The binder covers a patch of its target, a nucleotidyltransferase domain-containing protein from the DPANN group, made up of one face of a helix, an acidic loop, the strand that follows it and a second loop nearby. The binder is a nanobody, and residues are numbered sequentially along each chain, not by an antibody scheme. All structures and binding outcomes here are computed, not measured.

Target: MVQKTAQIKNLELATKFKKKIGKSIDLDRFILFGSRAGSGFRQDSDFDLLIISKDFEKIPWYKRAGRFYLMWDEDYPLEILCYTPEEIERRKGKVGIISEAMQKGVEI

Starting binder: QVQLVESGGGLVRTGGSLRLSCAASGSSILLLFTKWYRQAPGLQREWIATINHKGRARYASSVEGRFTGSRENEETVYLYLNNLEPEDTAVYYCEVFVLQTLRRYWGQGTQVTVSS

In silico complex, binder last:
Amino acid sequence: MVQKTAQIKNLELATKFKKKIGKSIDLDRFILFGSRAGSGFRQDSDFDLLIISKDFEKIPWYKRAGRFYLMWDEDYPLEILCYTPEEIERRKGKVGIISEAMQKGVEI
Amino acid sequence: QVQLVESGGGLVRTGGSLRLSCAASGSSILLLFTKWYRQAPGLQREWIATINHKGRARYASSVEGRFTGSRENEETVYLYLNNLEPEDTAVYYCEVFVLQTLRRYWGQGTQVTVSS
Repeated sequence: MVQKTAQIKNLELATKFKKKIGKSIDLDRFILFGSRAGSGFRQDSDFDLLIISKDFEKIPWYKRAGRFYLMWDEDYPLEILCYTPEEIERRKGKVGIISEAMQKGVEI
Repeated sequence: QVQLVESGGGLVRTGGSLRLSCAASGSSILLLFTKWYRQAPGLQREWIATINHKGRARYASSVEGRFTGSRENEETVYLYLNNLEPEDTAVYYCEVFVLQTLRRYWGQGTQVTVSS
């Protein structure tokens, strides 16, 4: 009961953020992954987000996430990965954080 | 390159107060998240507070109401330790997440000792 309520809160916070950033970019996919996508998270756990958009195509990888961090109003830590759909497709089948996010994450 | 310095520890009596500082130096620094941890002798490291880039904070239940985090500026965060008890004796560490590098940095820690 309490654990399901906390998971619902995580989804609500991620959804609120998706709506906020979607005003500034055209989102292809938005995925909550890591511990807050499931039941094993702690009070100090990060929100882990994978943001997929064609709008990142002309932005160097290291410049993609910064403005989104500044738009996060919550007092939970945040880690953001930003990729184009093509970049995700190239990583299909490779072991790593992207593969885990795509397989075990919750699409918002 | 980013260098991180914790300071403000010391010896204080029960009921006393201290202000810890977590300051980053380097070219163009903005702390997105600052986490405070502490480690007492023989115990595991304990998360105690997180301060976001807007200065809002979350606290572990063990310190809530006694400790207050605040953002001084883009590169410096304070942690105010009030109503200190001997159980608060520990080395206090900060971990920062820096916007310009998207990397995490740790300080060397600052000792807090609370005497009865």

Each mutant is made from, and compared with, the template: the best design so far, beginning with the starting binder.

The binder's F97, in CDR3, rests against target Y69 on the helix. Does F97→L weaken or strengthen binding?

Prediction: Neither; binding is steady, and the template stays. Leucine still meets target Y69, suggesting that this contact does not require an aromatic ring.

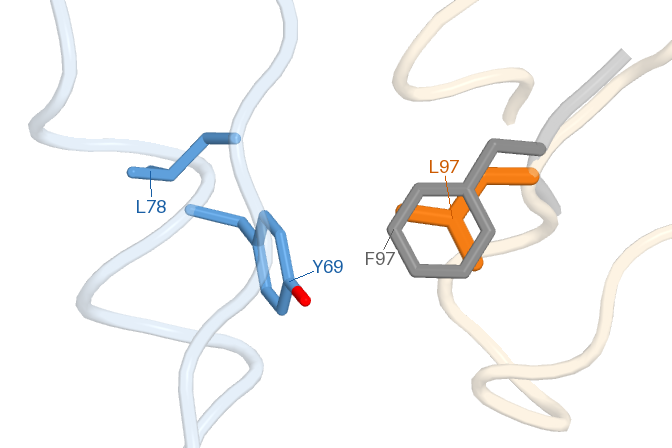
F97→L beside target Y69 and L78, with the old side chain gray, the new one orange and target residues blue. The close-ups each come from a single predicted structure, whose polar contacts are dashed; the discussion ignores those that don't recur across predictions.

L99, in CDR3, lies against target G66 and L70. Does L99→I damage binding?

Prediction: It does; binding suffers badly, and the edit is dropped. No reliable bound arrangement emerges. Isoleucine branches closer to the backbone than leucine, which may fit poorly against the helix.

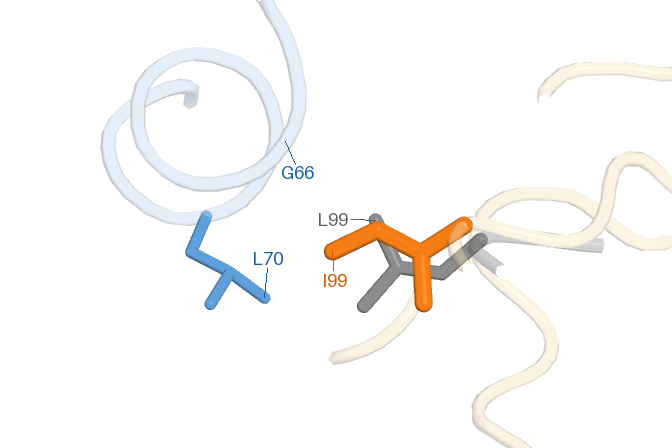
L99→I with target G66 and L70.

R58, in CDR2, touches target D75 and Y76 and hydrogen-bonds to the latter. Would R58→I strengthen the binder's grip?

Prediction: Yes, greatly, and this mutant becomes the template. Isoleucine touches both residues without the hydrogen bond, while binder F33 reaches target Y76 and binder R56 gains a salt bridge to target D75. A compact nonpolar side chain may let the neighbors settle better.

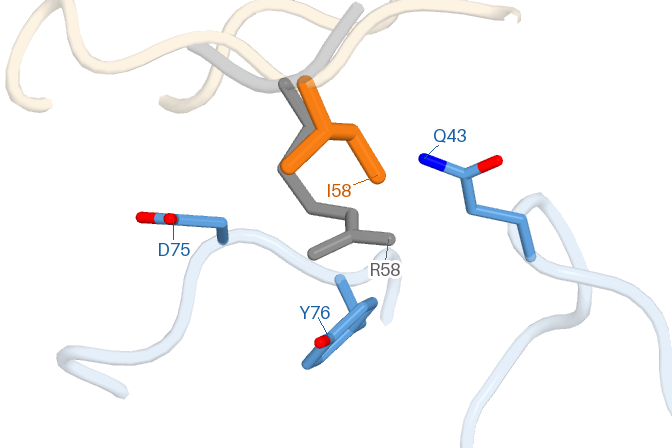
R58→I with target Q43, D75 and Y76.

In CDR1, L30 grazes target L70 and L32 rests on target Y69; in CDR2, R56 bonds to the target's D73 backbone and D75. Would L30→I, L32→F and R56→L together raise or lower binding?

Prediction: Lower it sharply, most likely, so the template stays. The binder has no dependable placement. Losing arginine's polar contacts or crowding the helix could be responsible, but the edits cannot be separated.

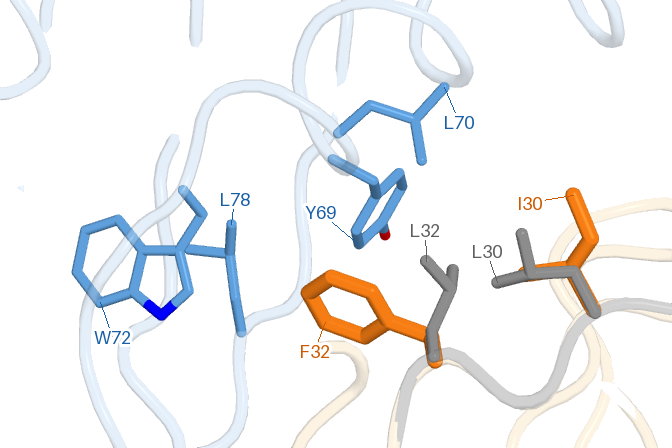
L32→F and L30→I with target Y69, L70, W72 and L78.

L102, in CDR3, leans on target Y69. If we introduce L102→Y, should we expect improvement?

Prediction: No, expect a decline; leucine stays. Tyrosine leaves target Y69 for Y62 and G66, hydrogen-bonding to their backbones, and binder F33 loses target Y76. The new bonds apparently do not repay the lost packing.

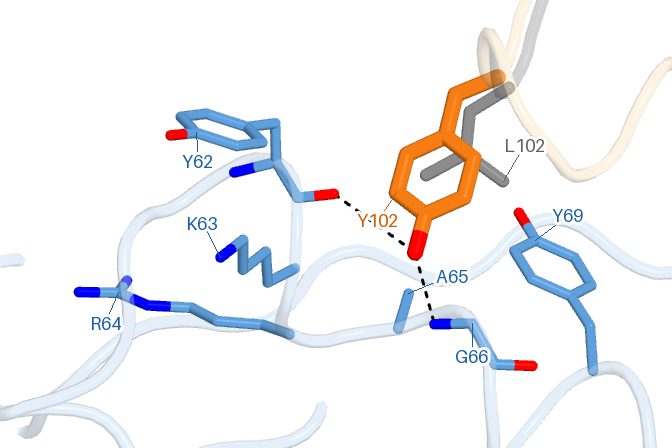
L102→Y with target Y62, A65, G66 and Y69.

T101, in CDR3, has no lasting contact with the target. Does T101→D weaken or strengthen binding?

Prediction: Neither; it holds steady, and the edit is not kept. Binder H53 gains a hydrogen bond to the target's L70 backbone, but aspartate itself stays clear of the interface, probably explaining the small effect.

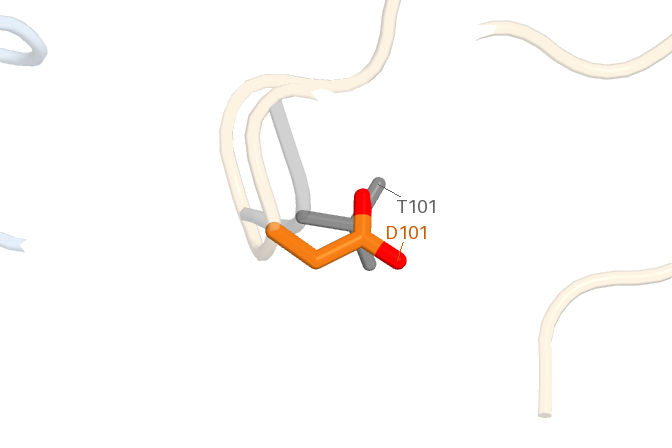
T101→D, with no target residue near enough to draw.

T50, in CDR2, touches target P77. Does T50→F damage binding?

Prediction: It doesn't; binding is stable, and the template is unchanged. Phenylalanine spreads across target D75, Y76 and P77, and its CDR2 neighbors add contacts, while binder F33 loses target Y76. The gains and the loss may offset each other.

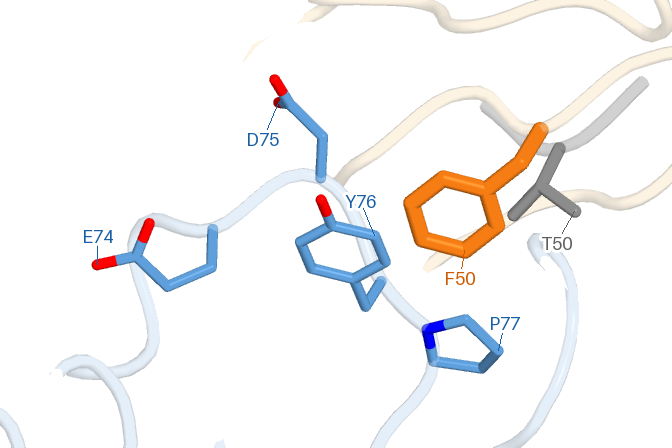
T50→F with target E74, D75, Y76 and P77.

K35, in CDR1, forms a salt bridge with target D46 and touches target P77. Binder L99 and L102 cover target G66, Y69 and L70. Would K35→E, L99→V and L102→G strengthen the grip?

Prediction: No, they weaken it severely and are discarded. No convincing complex forms. Glutamate could repel target D46, and the smaller side chains could uncover the helix, though no single edit can be blamed.

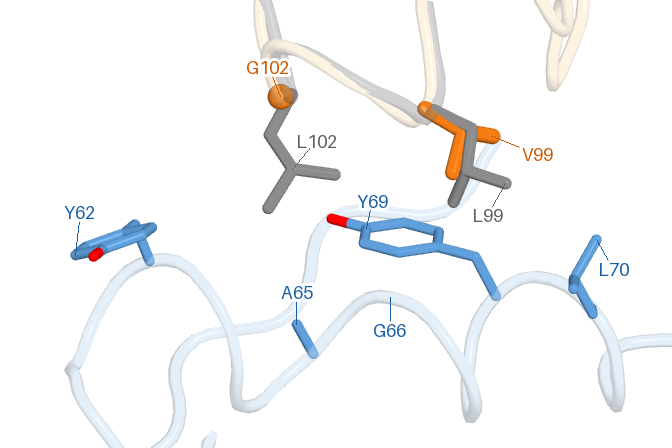
L99→V and L102→G, laid onto the template's pose, with target Y62, A65, G66, Y69 and L70.

The template's F97 sits against target Y69. Would F97→W be expected to raise or lower binding?

Prediction: Lower it, most likely by a lot; the edit is dropped. Tryptophan loses target Y69 and only brushes target L78 and E79. Since leucine is tolerated here, the double ring is probably too bulky.

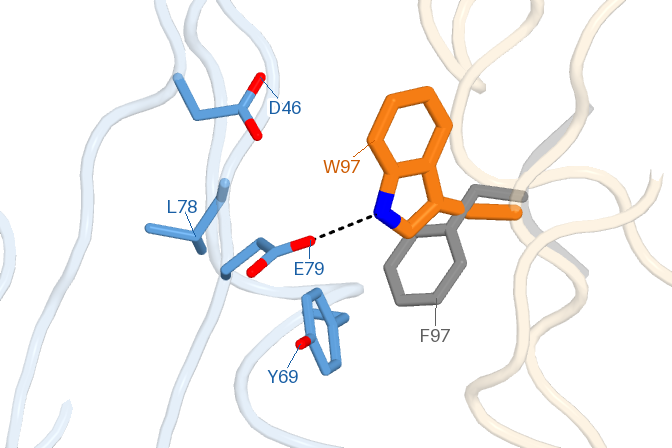
F97→W with target D46, Y69, L78 and E79.

Binder R56 hydrogen-bonds to the target's D73 backbone and forms a salt bridge with target D75. With R56→N, should we expect the binder to improve?

Prediction: No, expect a decline, so arginine remains. Asparagine offers only a hydrogen bond to target D75. The acidic loop seems to reward arginine's reach and positive charge.

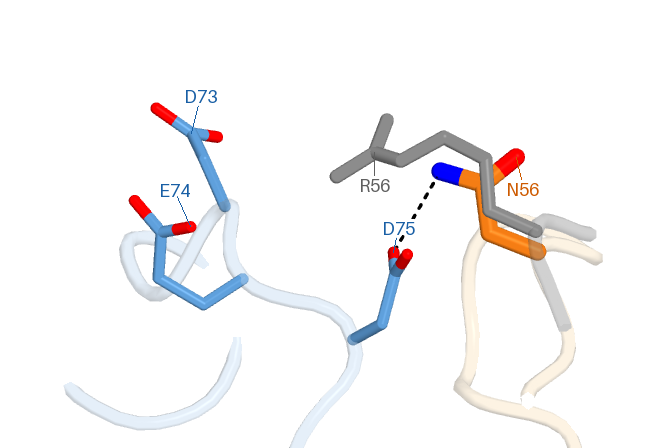
R56→N with target D73, E74 and D75.

H53, in CDR2, rests on target L70. Does H53→R weaken or strengthen binding?

Prediction: It strengthens binding, giving a new template. Arginine keeps that contact, hydrogen-bonds to the backbone of target Y69 and L70, and forms a salt bridge with target D73. Its long, charged side chain likely helps by engaging both the helix end and the acidic loop.

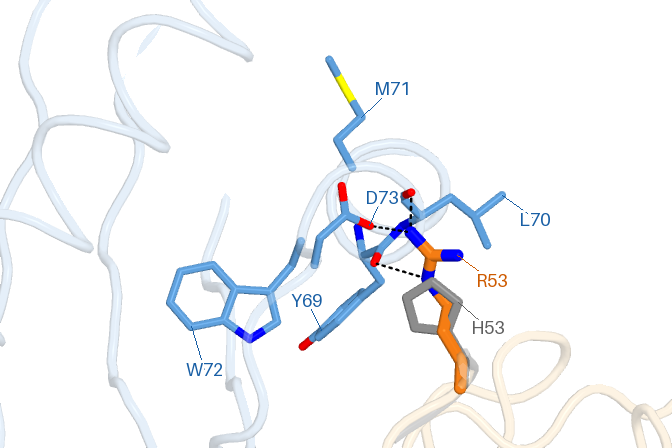
H53→R with target Y69, L70, M71, W72 and D73.

Binder I58 touches target Q43, D75 and Y76, binder L99 covers target G66 and L70, and binder T101 has no regular partner. Do I58→R, L99→Y and T101→N damage binding?

Prediction: They do; binding suffers heavily, and the template stays. Tyrosine keeps leucine's contacts and asparagine remains free. Arginine bonds to the target's Q43 backbone but sits near the positive target R36, and binder R56 loses its bridge to target D75. I58→R is the likeliest cause, since it reverses an earlier gain, but it is not isolated here.

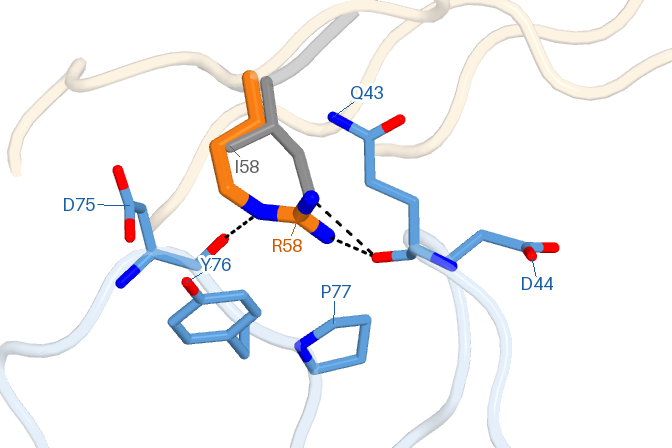
I58→R with target Q43, D44, D75, Y76 and P77.

L31, in CDR1, makes no lasting contact, while binder F97 meets target Y69 and binder L99 meets target G66 and L70. Would L31→I, F97→K and L99→Y strengthen the grip?

Prediction: Yes, binding strengthens, and all three enter the template. Isoleucine stays free, tyrosine keeps leucine's partners, and lysine holds target Y69 while adding a salt bridge to target E79. Binder K35 switches from target D46 to D44, binder L102 gains target A65, and binder F33 loses target Y76 and L78. The added bridge is a plausible but unproven reason.

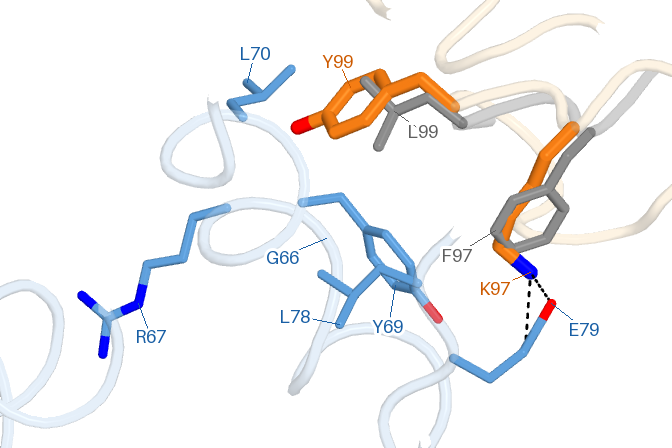
L99→Y and F97→K with target G66, Y69, L70 and E79.

R104, in CDR3, forms salt bridges with target D46 and E79. Relative to the template, would R104→F raise or lower binding?

Prediction: Lower it, most likely, so arginine stays. Phenylalanine merely skims target E79, and binder K35 loses its bonds to target D44. Binder F33 gains packing, but this apparently cannot replace the charge pairing.

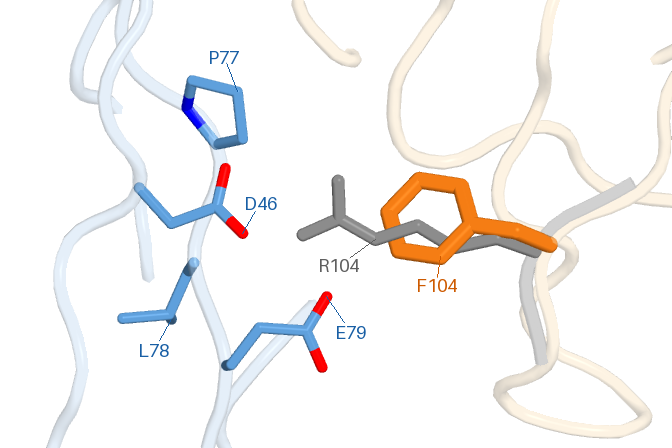
R104→F with target D46, P77, L78 and E79.

Binder T50 still touches target P77. If we introduce T50→G, should we expect improvement?

Prediction: No, expect no meaningful change; threonine is retained. Glycine gives up the contact, while binder F33 reaches target D75 and Y76 and binder K35 moves its salt bridge back to target D46. With both glycine and phenylalanine tolerated, this side chain seems to matter little.

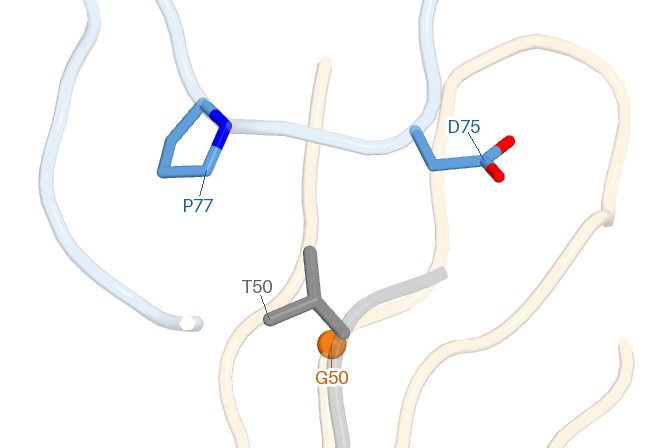
T50→G with target D75 and P77.

N52, in CDR2, hydrogen-bonds to the backbone of target E74. Does N52→K weaken or strengthen binding?

Prediction: It weakens binding greatly and is dropped. Lysine bonds to the backbone of target D73 and E74 and lies along the loop, but binder R53 loses its salt bridge to target D73. Another long, positive side chain may compete with its neighbor, even beside an acidic surface.

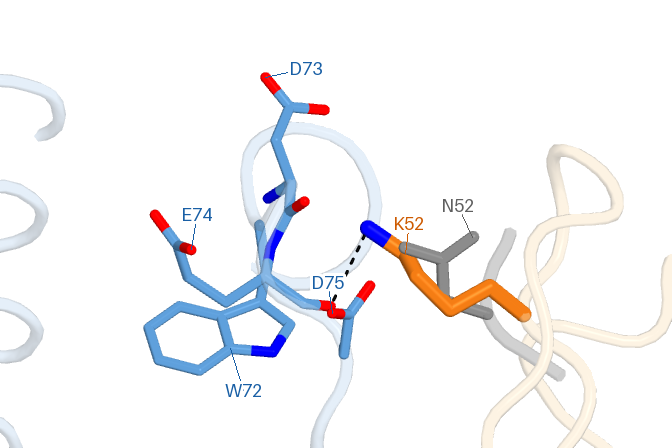
N52→K with target W72, D73, E74 and D75.

Binder Y99 lies over target G66 and L70. Does Y99→L damage binding?

Prediction: It doesn't; binding is stable, and the template keeps tyrosine. Leucine covers the same residues. The earlier gain from L31→I, F97→K and L99→Y therefore probably owes little to tyrosine; the contacts point to lysine, though L31→I is not excluded.

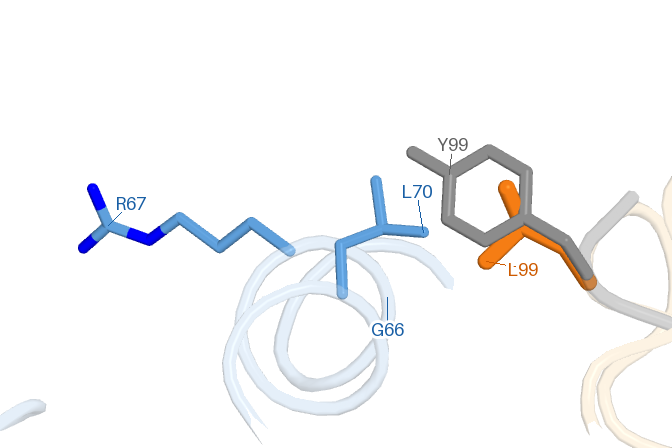
Y99→L with target G66, R67 and L70.

F33, in CDR1, rests on target P77, binder I58 on target D75 and Y76, and binder Y99 on target G66 and L70. Would F33→V, I58→P and Y99→M strengthen the grip?

Prediction: No, they weaken it drastically, and the template stands. The binder finds no well-defined position. Valine may leave a gap and proline may distort the backbone, but each edit's share is unknown.

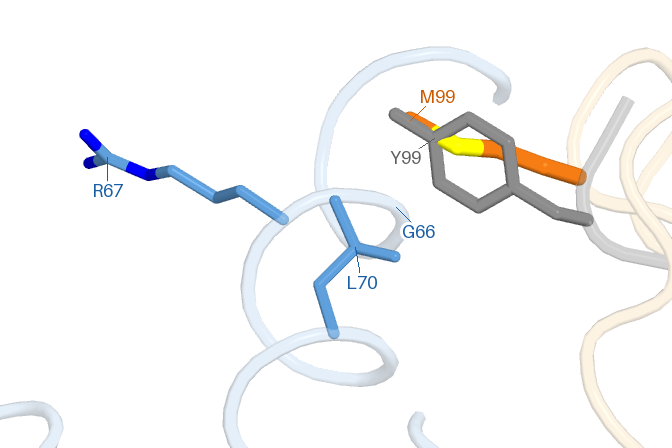
Y99→M with target G66, R67 and L70.

The best design carries L31→I, H53→R, R58→I, F97→K and L99→Y. Its complex is modelled with confidence, and it is predicted to bind far better than the starting binder.

Final binder: QVQLVESGGGLVRTGGSLRLSCAASGSSILILFTKWYRQAPGLQREWIATINRKGRAIYASSVEGRFTGSRENEETVYLYLNNLEPEDTAVYYCEVKVYQTLRRYWGQGTQVTVSS

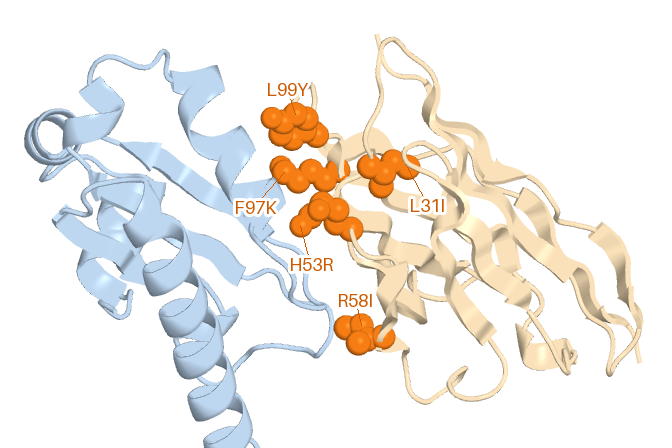
The whole final complex, with the target pale blue, the binder pale orange and side chains that differ from the start as orange spheres.

The predictions favor a binder that packs against the target's helix and places positive charges selectively beside its acidic residues. Arginine suits binder positions 53 and 56, facing target D73 and D75, and position 104, facing target D46 and E79. Lysines at binder positions 35 and 97 pair with target D44 and E79, though neither is tested alone.

For packing, the predictions favor isoleucine at binder position 58 against target D75 and Y76, leucine or tyrosine at 99 over target G66 and L70, and leucine at 102 beside target Y69. Binder L32, F33 and W47 also line the interface, with their individual contributions untested. Position 52 does better with small, neutral asparagine, while 50 and 101 tolerate the changes tried.

The binder residues to avoid, by these predictions, are tryptophan at 97, isoleucine at 99, tyrosine at 102 and the uncharged replacements tried at 56 and 104. Positive charge does not help everywhere: lysine at 52 and arginine at 58 both fare much worse, so a charge appears useful only where it reaches a partner without disturbing its neighbors.